# Design review: a minibinder against an Austropuccinia psidii RNase H-like domain

The target is the reverse transcriptase RNase H-like domain-containing protein from Austropuccinia psidii MF-1.

Target sequence: MPDFKLPFKLYIDSTGDGVGAALHQVQIINDKPVEGPICFISRQIKPTEARYGASQMECLCLVWDLEELNYLLEGCAFEVITDCTTVESLLNMKTPNRHILRWQIAIQEYRGNMSIVHKNGNIHKKCRWNEHIDITK

Starting binder sequence: MKEIELPPEVQEEIEEKIKKILSVDETEESSREIIRLLRKLAKEFFESRDDGNGIVFVPYPKNSLRFRFRV

Predicted complex (target, then binder):
Amino acid sequence: MPDFKLPFKLYIDSTGDGVGAALHQVQIINDKPVEGPICFISRQIKPTEARYGASQMECLCLVWDLEELNYLLEGCAFEVITDCTTVESLLNMKTPNRHILRWQIAIQEYRGNMSIVHKNGNIHKKCRWNEHIDITK
Amino acid sequence: MKEIELPPEVQEEIEEKIKKILSVDETEESSREIIRLLRKLAKEFFESRDDGNGIVFVPYPKNSLRFRFRV
């Protein structure tokens, strides 16, 4: 059962010919943190989406996952876990095309509560705002 | 959105595969394996239908596994 007072973890996956996510939460059980899954979503990409590159596909994935899971994530803090290092660049691009602009608009409501975390620990040059969630606030 | 019920034998097979994955652990890797399993299911339904991409949604309460297709 989700606890809406606690943050979520959203593992996004855009490998192959589909997009999807697993929603997790860490809860305190017997005074110990225990991470577990809450739900899973997946779909095949549409023919019009097949032409996207890897970075764009990960952005599409994130946007779709947030739209489908809005009823759980609305008003909650969460981390997005991705292995794609360029998804933030596309979402923050100053001169987006129409497709990227739609994605940027779609995620606006989450920017205050969402952080993006890169799975690869090698990369110290990542944007700092996506490495930390301040759980004391 | 319209939900489609899977044939009972297909639903049971998927439930067993998800249970087997989660019985090992409930980690990121297990969940990514489940996402990919559900993607194959969506592909199979898309190939057998001409009304759009299948969406698979699995809520996971520990005492219940439910499957939905959303078209």
């Amino acid at each position: 059962m989700p606890d809406f007072k606690l943050p979520f973890k959203l593992y996004i996956d855009s490998t192959g010919d589909g997009v999807g996510a697993a929603l997790h939460q860490v809860q305190i059980i017997n005074d110990k943190p225990v991470e577990g899954p809450i739900c899973f979503i997946s779909r095949q990409i549409k023919p019009t989406e097949a032409r996207y590159g890897a970075s764009q596909m990960e952005c599409l994935c994130l946007v779709w996952d947030l739209e489908e899971l809005n009823y759980l994530l609305e008003g909650c803090a969460f981390e997005v876990i991705t292995d794609c290092t360029t998804v933030e660049s596309l979402l923050n691009m100053k001169t987006p095309n129409r497709h990227i602009l739609r994605w940027q608009i779609a995620i606006q409501e989450y920017r205050g509560n969402m952080s993006i975390v890169h799975k690869n620990g090698n990369i110290h040059k990542k944007c700092r705002w996506n490495e930390h969630i301040d759980i004391t606030k | 959105m319209k939900e489609i019920e899977l044939p009972p034998e297909v639903q049971e097979e998927i439930e067993e595969k998800i249970k087997k994955i989660l019985s090992v652990d409930e980690t990121e890797e297990s969940s990514r394996e489940i996402i990919r399993l559900l993607r194959k299911l969506a592909k199979e339904f898309f190939e057998s239908r001409d009304d759009g991409n299948g969406i698979v949604f699995v809520p996971y309460p520990k005492n219940s596994l439910r499957f939905r297709f959303r078209v």

Every structure and outcome here is a computational prediction, not the result of an assay.

## 1. Binder positions 26 and 60

Swapping glutamate 26 to alanine and tyrosine 60 to glutamate is predicted to be deleterious. Binder loop residue Glu26 rests against target Pro37, which the shorter alanine only grazes. Position 60 loses its faint contact with target Ile38, and binder Ser31 comes away from target Phe40. Either swap could be responsible, and the starting binder remains the parent sequence.

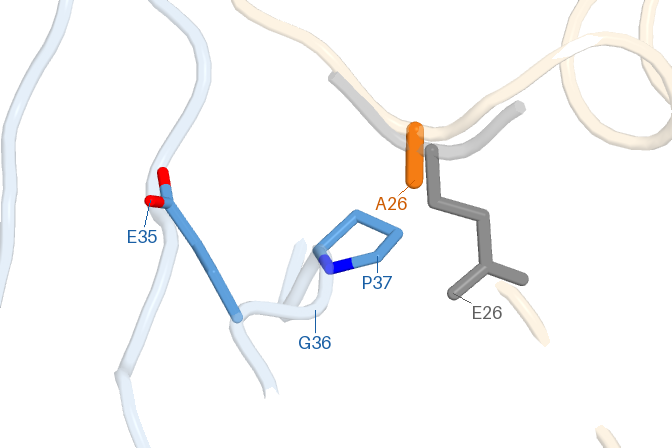
Glutamate 26 to alanine, with the old side chain gray, the new one orange, and target Glu35, Gly36 and Pro37 blue. Only one of the repeated predictions is pictured each time, with dashes for its possible hydrogen bonds; the description keeps to bonds found in a majority of the models.

## 2. Binder positions 34 and 43

This mutant changes isoleucine 34 to leucine and lysine 43 to leucine, and is predicted to be strongly deleterious. In the parent sequence, these residues of the second helix lie against target Phe40 and Gln44, respectively. The mutant cannot be placed reliably on the target, so there are no new contacts to explain the loss.

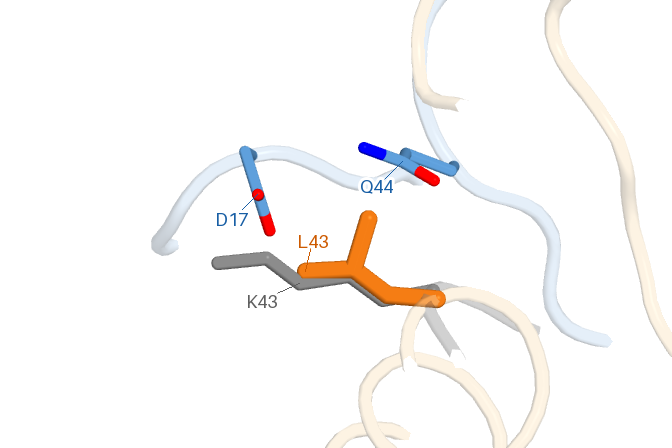
Lysine 43 to leucine, overlaid on the parent's pose near target Asp17 and Gln44.

## 3. Binder positions 43, 47 and 57

Together, lysine 43 to arginine, glutamate 47 to lysine and phenylalanine 57 to threonine are predicted to be deleterious. Binder Arg43 adds a salt bridge to target Asp17, but position 57 loses its light contact with target Cys39 and Phe40. Position 47 stays off the interface. The binder shifts, separating its Glu26 from target Pro37 and its Ser31 from target Phe40, which may outweigh the new charge pair.

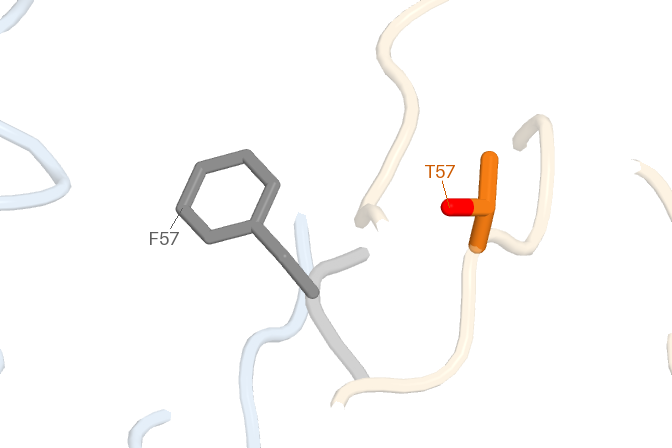
Phenylalanine 57 to threonine, with the parent overlaid on the new pose and no target residue close enough to draw.

## 4. Binder positions 35 and 39

The prediction is neutral for isoleucine 35 to leucine with arginine 39 to tyrosine. Binder Leu35 keeps target Ala21 and reaches Phe40, but leaves Asp13, Gly20 and Ala22. Binder Tyr39 replaces the salt bridge to target Asp13 with hydrogen bonds and covers target Thr15, Gly18 and Val19. This suggests that position 39 need not be charged. Neither swap is kept.

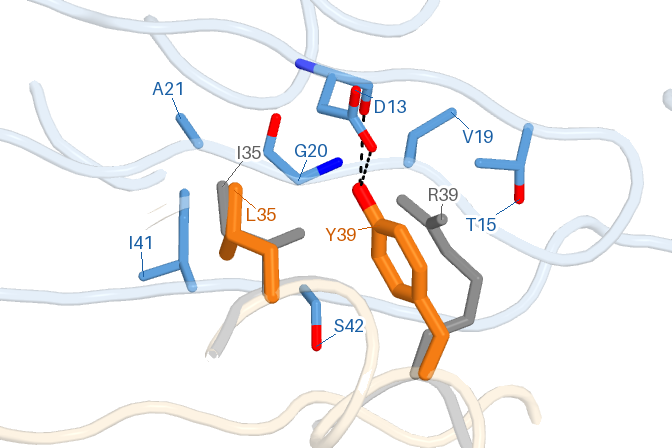
Arginine 39 to tyrosine and isoleucine 35 to leucine, near target Asp13, Thr15, Gly20 and Ala21.

## 5. Binder positions 34 and 53

Changing isoleucine 34 to phenylalanine and asparagine 53 to glutamate is predicted to be deleterious. Binder Phe34 still meets target Phe40, and the new glutamate only brushes target Arg43. However, binder Glu26 and Ser31 lose their packing on target Pro37 and Phe40, perhaps because the larger ring displaces that end of the helix.

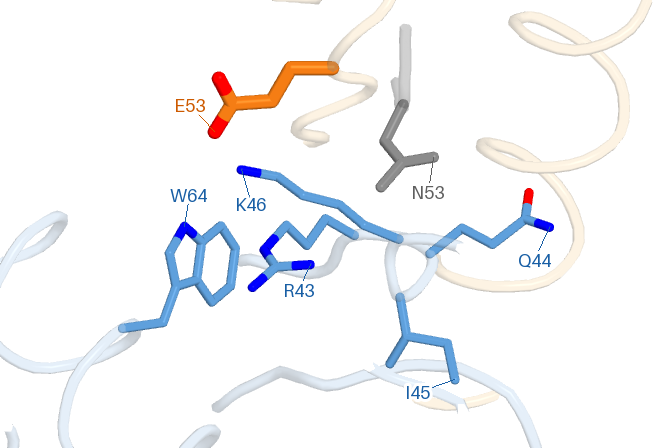
Asparagine 53 to glutamate, near target Arg43, Gln44 and Lys46.

## 6. Binder positions 34, 58 and 70

A mutant combining isoleucine 34 to leucine, valine 58 to isoleucine and arginine 70 to leucine is predicted to be deleterious. Binder Leu34 stays on target Phe40, while binder Ile58 only skims target Ile38 and Cys39. The clearest loss is the salt bridge from binder Arg70 to target Glu68, which leucine cannot make, though its cost is not isolated.

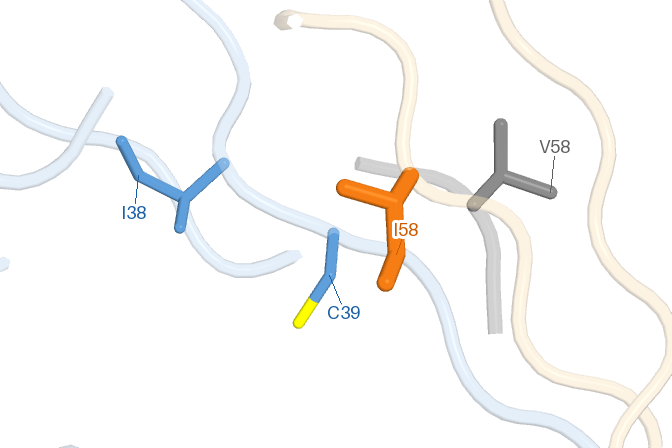
Valine 58 to isoleucine beside target Ile38 and Cys39, with the parent overlaid on the new pose.

## 7. Binder positions 28 and 34

Glutamate 28 to methionine, paired with isoleucine 34 to leucine, is predicted to be strongly deleterious. Binder Glu28 lies against target Tyr11 and forms a salt bridge with target Lys119. Methionine removes that charge, but with no dependable pose for the mutant, the cause is uncertain. Every mutant carrying binder Leu34 has fared worse, always alongside other swaps.

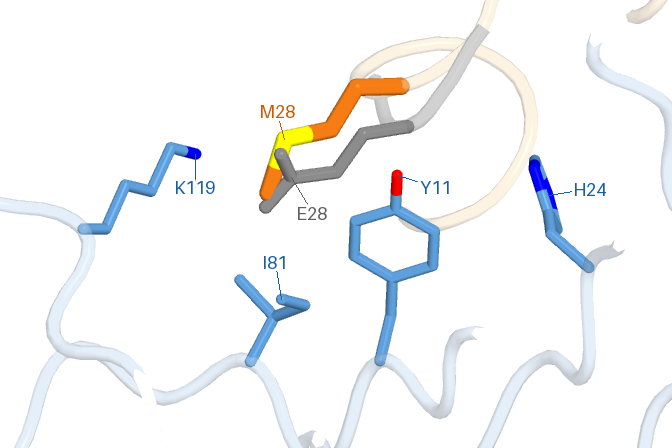
Glutamate 28 to methionine, overlaid on the parent's pose near target Tyr11 and Lys119.

## 8. Binder positions 53 and 55

Swapping asparagine 53 to aspartate and isoleucine 55 to valine is predicted to be neutral. Val55, on the binder's first strand, gains packing against target Arg43 and Trp64. Binder Asp53 approaches target Arg43 and Lys46 without forming a salt bridge. The added contact brings no clear net gain, so the parent sequence stands.

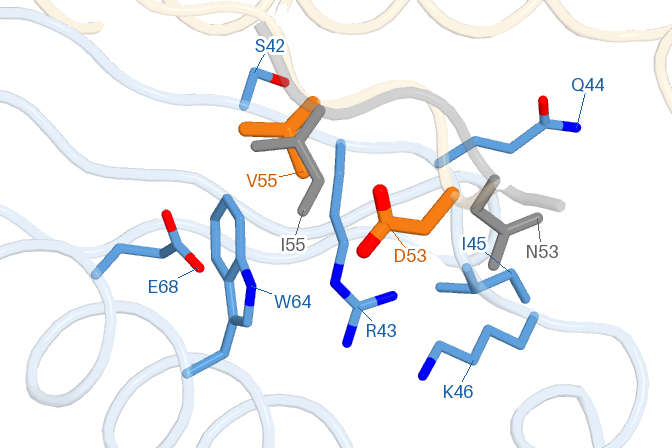
Isoleucine 55 to valine and asparagine 53 to aspartate, near target Arg43, Lys46 and Trp64.

## 9. Binder positions 26 and 56

A deleterious effect is predicted for glutamate 26 to methionine with valine 56 to asparagine. Methionine preserves the contact with target Pro37, but binder Ser31 leaves target Phe40. Position 56 trades marginal contacts with target Phe40 and Ile41 for equally marginal ones with Ser42 and Trp64. Asparagine favors strands less than valine does, which may contribute.

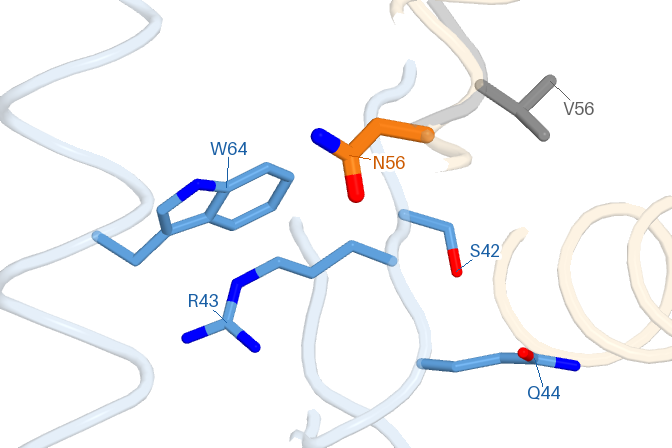
Valine 56 to asparagine, near target Ser42 and Trp64.

## 10. Binder position 26

On its own, glutamate 26 to phenylalanine is predicted to be deleterious. The ring lies against target His24 as well as Pro37, and binder Arg39 gains a hydrogen bond to target Ser42. Yet binder Ser31 again loses target Phe40, so extra bulk in this loop may disturb how the neighboring helix sits.

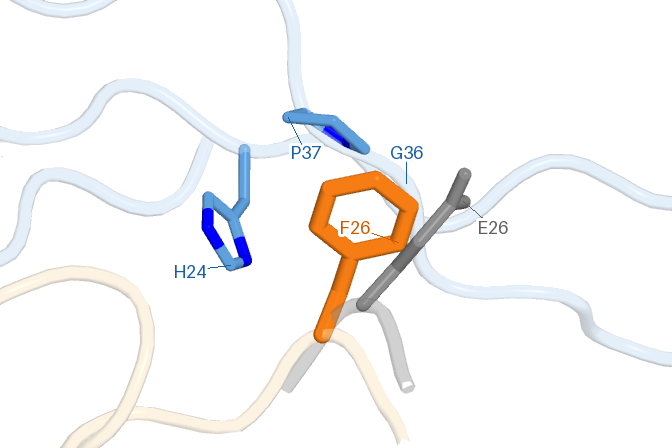
Glutamate 26 to phenylalanine, beside target His24, Gly36 and Pro37.

## 11. Binder positions 46 and 70

This mutant takes phenylalanine 46 to glycine and arginine 70 to histidine, and is predicted to be deleterious. Position 70 exchanges its salt bridge with target Glu68 for a hydrogen bond to target Trp64. Glycine gives up a slight contact with target Gln44 and may loosen the binder's loop. Both replacements of binder Arg70 accompany poorer outcomes, suggesting that its charge pair is useful.

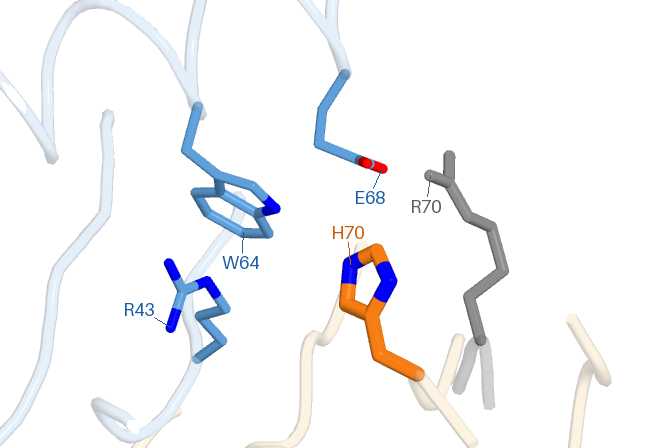
Arginine 70 to histidine near target Arg43, Trp64 and Glu68, with the parent overlaid on the new pose.

## 12. Binder positions 39, 56 and 60

Together, arginine 39 to methionine, valine 56 to isoleucine and tyrosine 60 to valine are predicted to be beneficial. Binder Met39 gives up the salt bridge to target Asp13 and instead lies across target Asp13, Thr15, Asp17, Gly18 and Val19. Positions 56 and 60, previously in faint contact, now form backbone hydrogen bonds with target Ser42 and Ile38, respectively. Binder Val60 also nestles against target Pro37, Ile38 and Phe40.

Isoleucine and valine are beta-branched and favor extended backbones, so they may help the binder pair with the target's strand. No single swap can take the credit, and all three enter the parent sequence.

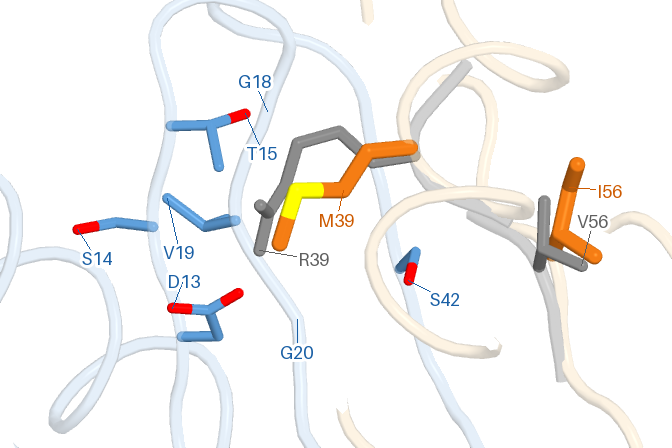
Arginine 39 to methionine and valine 56 to isoleucine near target Asp13, Thr15, Val19 and Ser42, with the parent overlaid on the new pose.

## 13. Binder positions 27, 43 and 57

Changing threonine 27 to glycine, lysine 43 to arginine and phenylalanine 57 to threonine is predicted to be deleterious. Binder Lys43 now both packs against target Asp17 and pairs with its charge, whereas arginine keeps only the salt bridge. Position 57 retains target Ile41 but loses Cys39, and position 27 still grazes target His24. Binder Arg32 also loses hydrogen bonds to the target backbone at Ile12 and Ile81. Any of these losses might contribute.

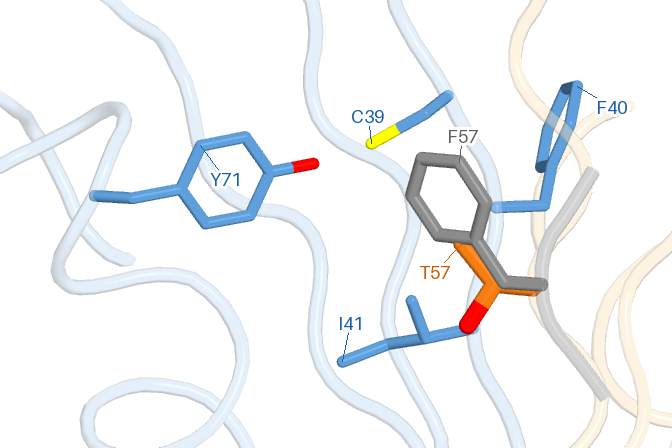
Phenylalanine 57 to threonine, near target Cys39, Ile41 and Tyr71.

## 14. Binder positions 36, 51 and 56

The prediction is strongly deleterious for arginine 36 to glutamate, aspartate 51 to glutamate and isoleucine 56 to glutamate combined. At position 36, a salt bridge with target Asp13 becomes a close approach of two negative charges. Binder Glu56 loses the backbone pairing with target Ser42, binder Glu51 makes no lasting contact, and the pose shifts. Repulsion and disrupted strand pairing are both plausible causes.

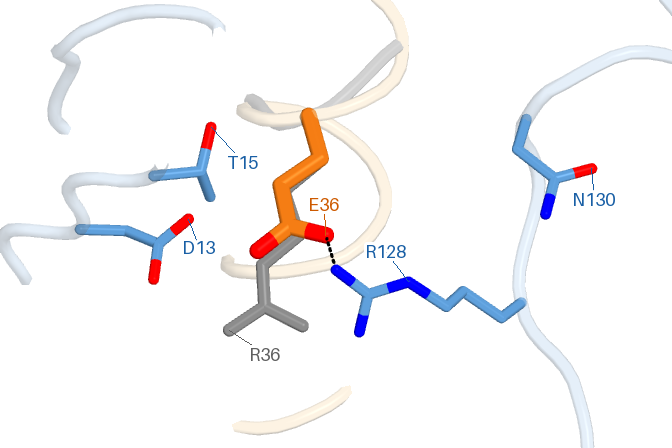
Arginine 36 to glutamate, near target Asp13 and Thr15.

## 15. Binder position 26

The single swap of glutamate 26 to valine is predicted to be deleterious. Valine only brushes target Pro37, where glutamate rests against it. Binder Glu28 loses its salt bridge to target Lys119, and binder Arg32 its hydrogen bonds to the target backbone. New packing along the same helix apparently does not compensate.

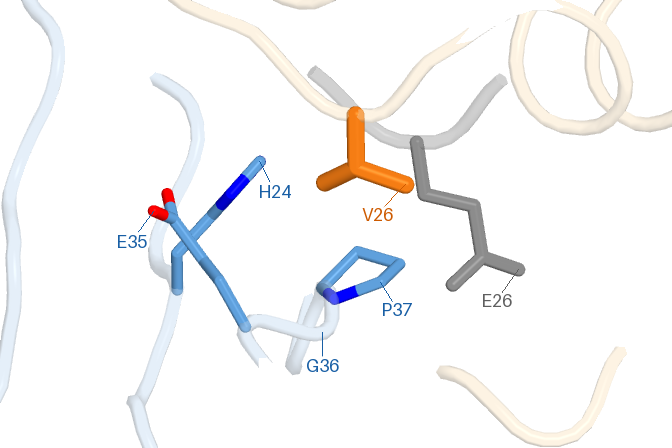
Glutamate 26 to valine, near target His24, Glu35 and Pro37.

## 16. Binder position 59

Swapping proline 59 to isoleucine is predicted to be beneficial. Both residues only skim target Ile38 and Cys39, so direct contact does not explain the gain. Removing proline may let the strand adopt a more regular shape. Elsewhere, binder Gly52 gains a hydrogen bond to target Gln44, binder Asn53 reaches target Lys46, and binder Phe57 trades target Cys39 for Glu68. The swap joins the parent sequence.

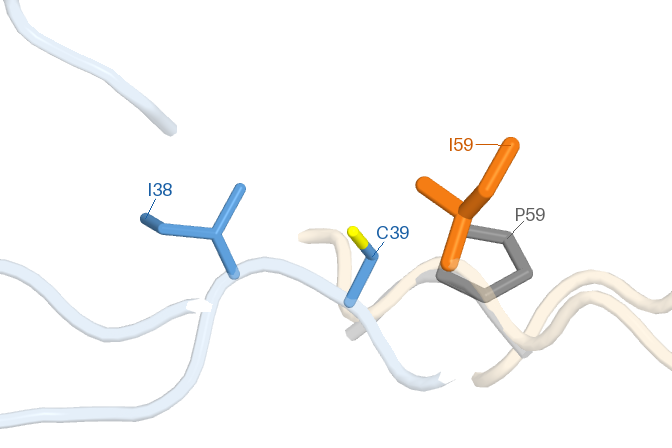
Proline 59 to isoleucine, beside target Ile38 and Cys39.

## 17. Binder positions 31 and 62

Serine 31 to alanine, with lysine 62 to glutamine, is predicted to be deleterious. Without its hydroxyl, position 31 loses the hydrogen bond to target His24 and leans on target Tyr11 instead. Binder Glu26 also leaves target Pro37. Position 62 has no stable contact in either form, making the serine swap the likelier cause.

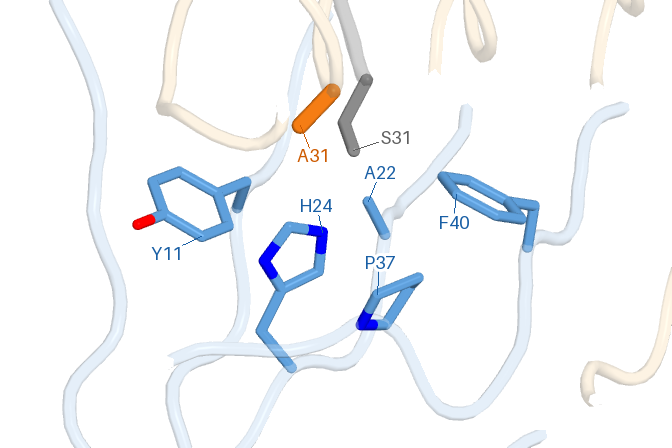
Serine 31 to alanine, near target Tyr11, His24 and Phe40.

## 18. Binder positions 27 and 57

A mutant combining threonine 27 to glycine and phenylalanine 57 to threonine is predicted to be beneficial, and becomes the parent sequence. Position 27 still grazes target His24, position 57 keeps target Ile41 but leaves Glu68, and binder Lys43 regains target Gln44. These contacts explain little of the gain. Mutant 13 has the same swaps with binder Arg43 and Pro59, so their value appears to depend on one or both of those positions.

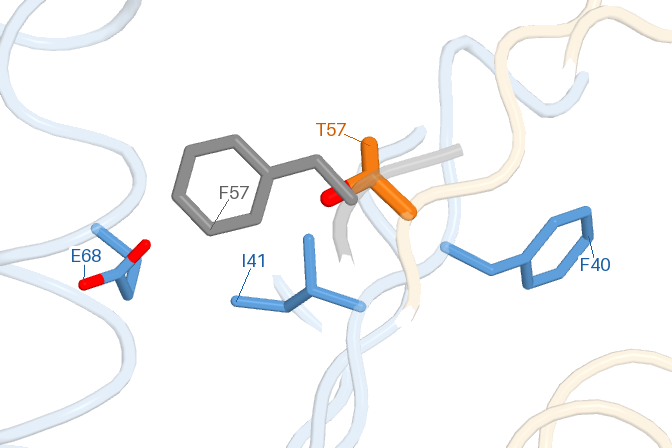
Phenylalanine 57 to threonine, near target Phe40, Ile41 and Glu68.

## 19. Binder positions 56 and 59

Changing isoleucine 56 to methionine and isoleucine 59 to valine is predicted to be strongly deleterious. Local contacts hardly account for it: binder Met56 keeps the backbone bond to target Ser42, and position 59 remains peripheral. In the binder's helix, Leu38 replaces Ile35 in bonding to target Ser42, while binder Met39 and Lys43 lose packing on target Asp17 and Gln44, respectively. Losing the branched side chain at 56 may alter how strand and helix fit together.

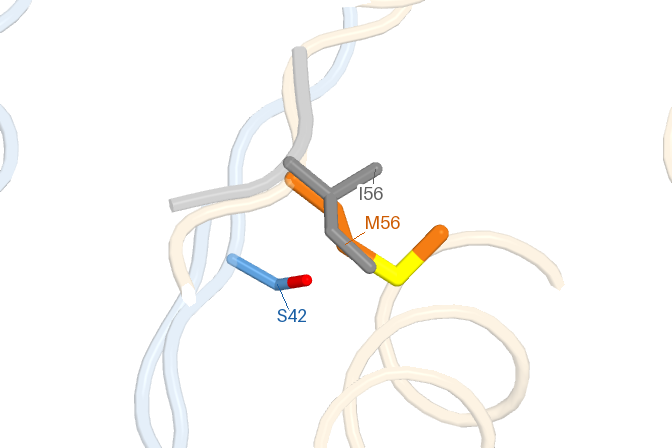
Isoleucine 56 to methionine, beside target Ser42.

## The resulting design and what the target favors

Mutant 18 is the best design, predicted to be far better than the starting binder. It carries the new residues Gly27, Met39, Ile56, Thr57, Ile59 and Val60.

Final binder sequence: MKEIELPPEVQEEIEEKIKKILSVDEGEESSREIIRLLMKLAKEFFESRDDGNGIITVIVPKNSLRFRFRV

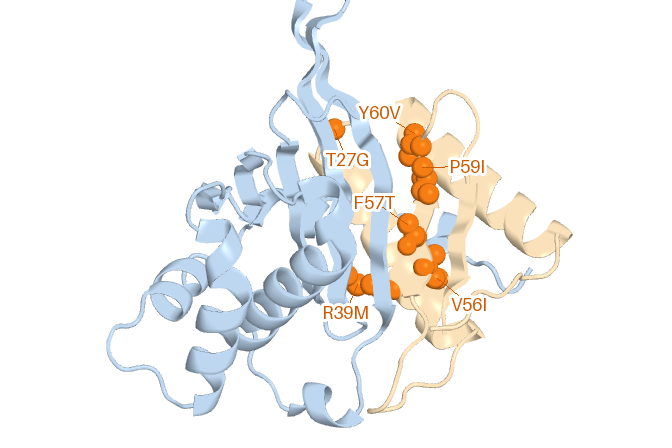
The final complex, with the target pale blue, the binder pale orange and side chains that differ from the start as orange spheres.

The predictions favor a binder that engages this target with both a strand and a helix. Binder Ile56, Val58 and Val60 pair backbone to backbone with target Ser42, Phe40 and Ile38, respectively. Beta-branched side chains appear to suit this whole stretch, including Thr57 and Ile59, although only the benefit of isoleucine over proline at 59 is shown in isolation.

Along the helix, they favor isoleucine at 34 against target Phe40, isoleucine at 35 over target Gly20 to Ala22, and methionine at 39 across target Thr15 and Asp17 to Val19. Polar contacts surround this hydrophobic center: binder Ser31 bonds to target His24, binder Arg32 and Arg36 pair with target Asp13, and binder Lys43 with target Asp17. Outside the helix, binder Arg70 pairs with target Glu68, and binder Glu26 rests on target Pro37.

The predictions argue most directly against hydrophobic replacements for binder Glu26 and proline at 59. With less certainty, because the swaps come in combination, they disfavor replacing binder Glu28, Ser31, Ile34, Lys43 or Arg70, placing a negative charge at 36 opposite target Asp13, and putting asparagine, glutamate or methionine at 56.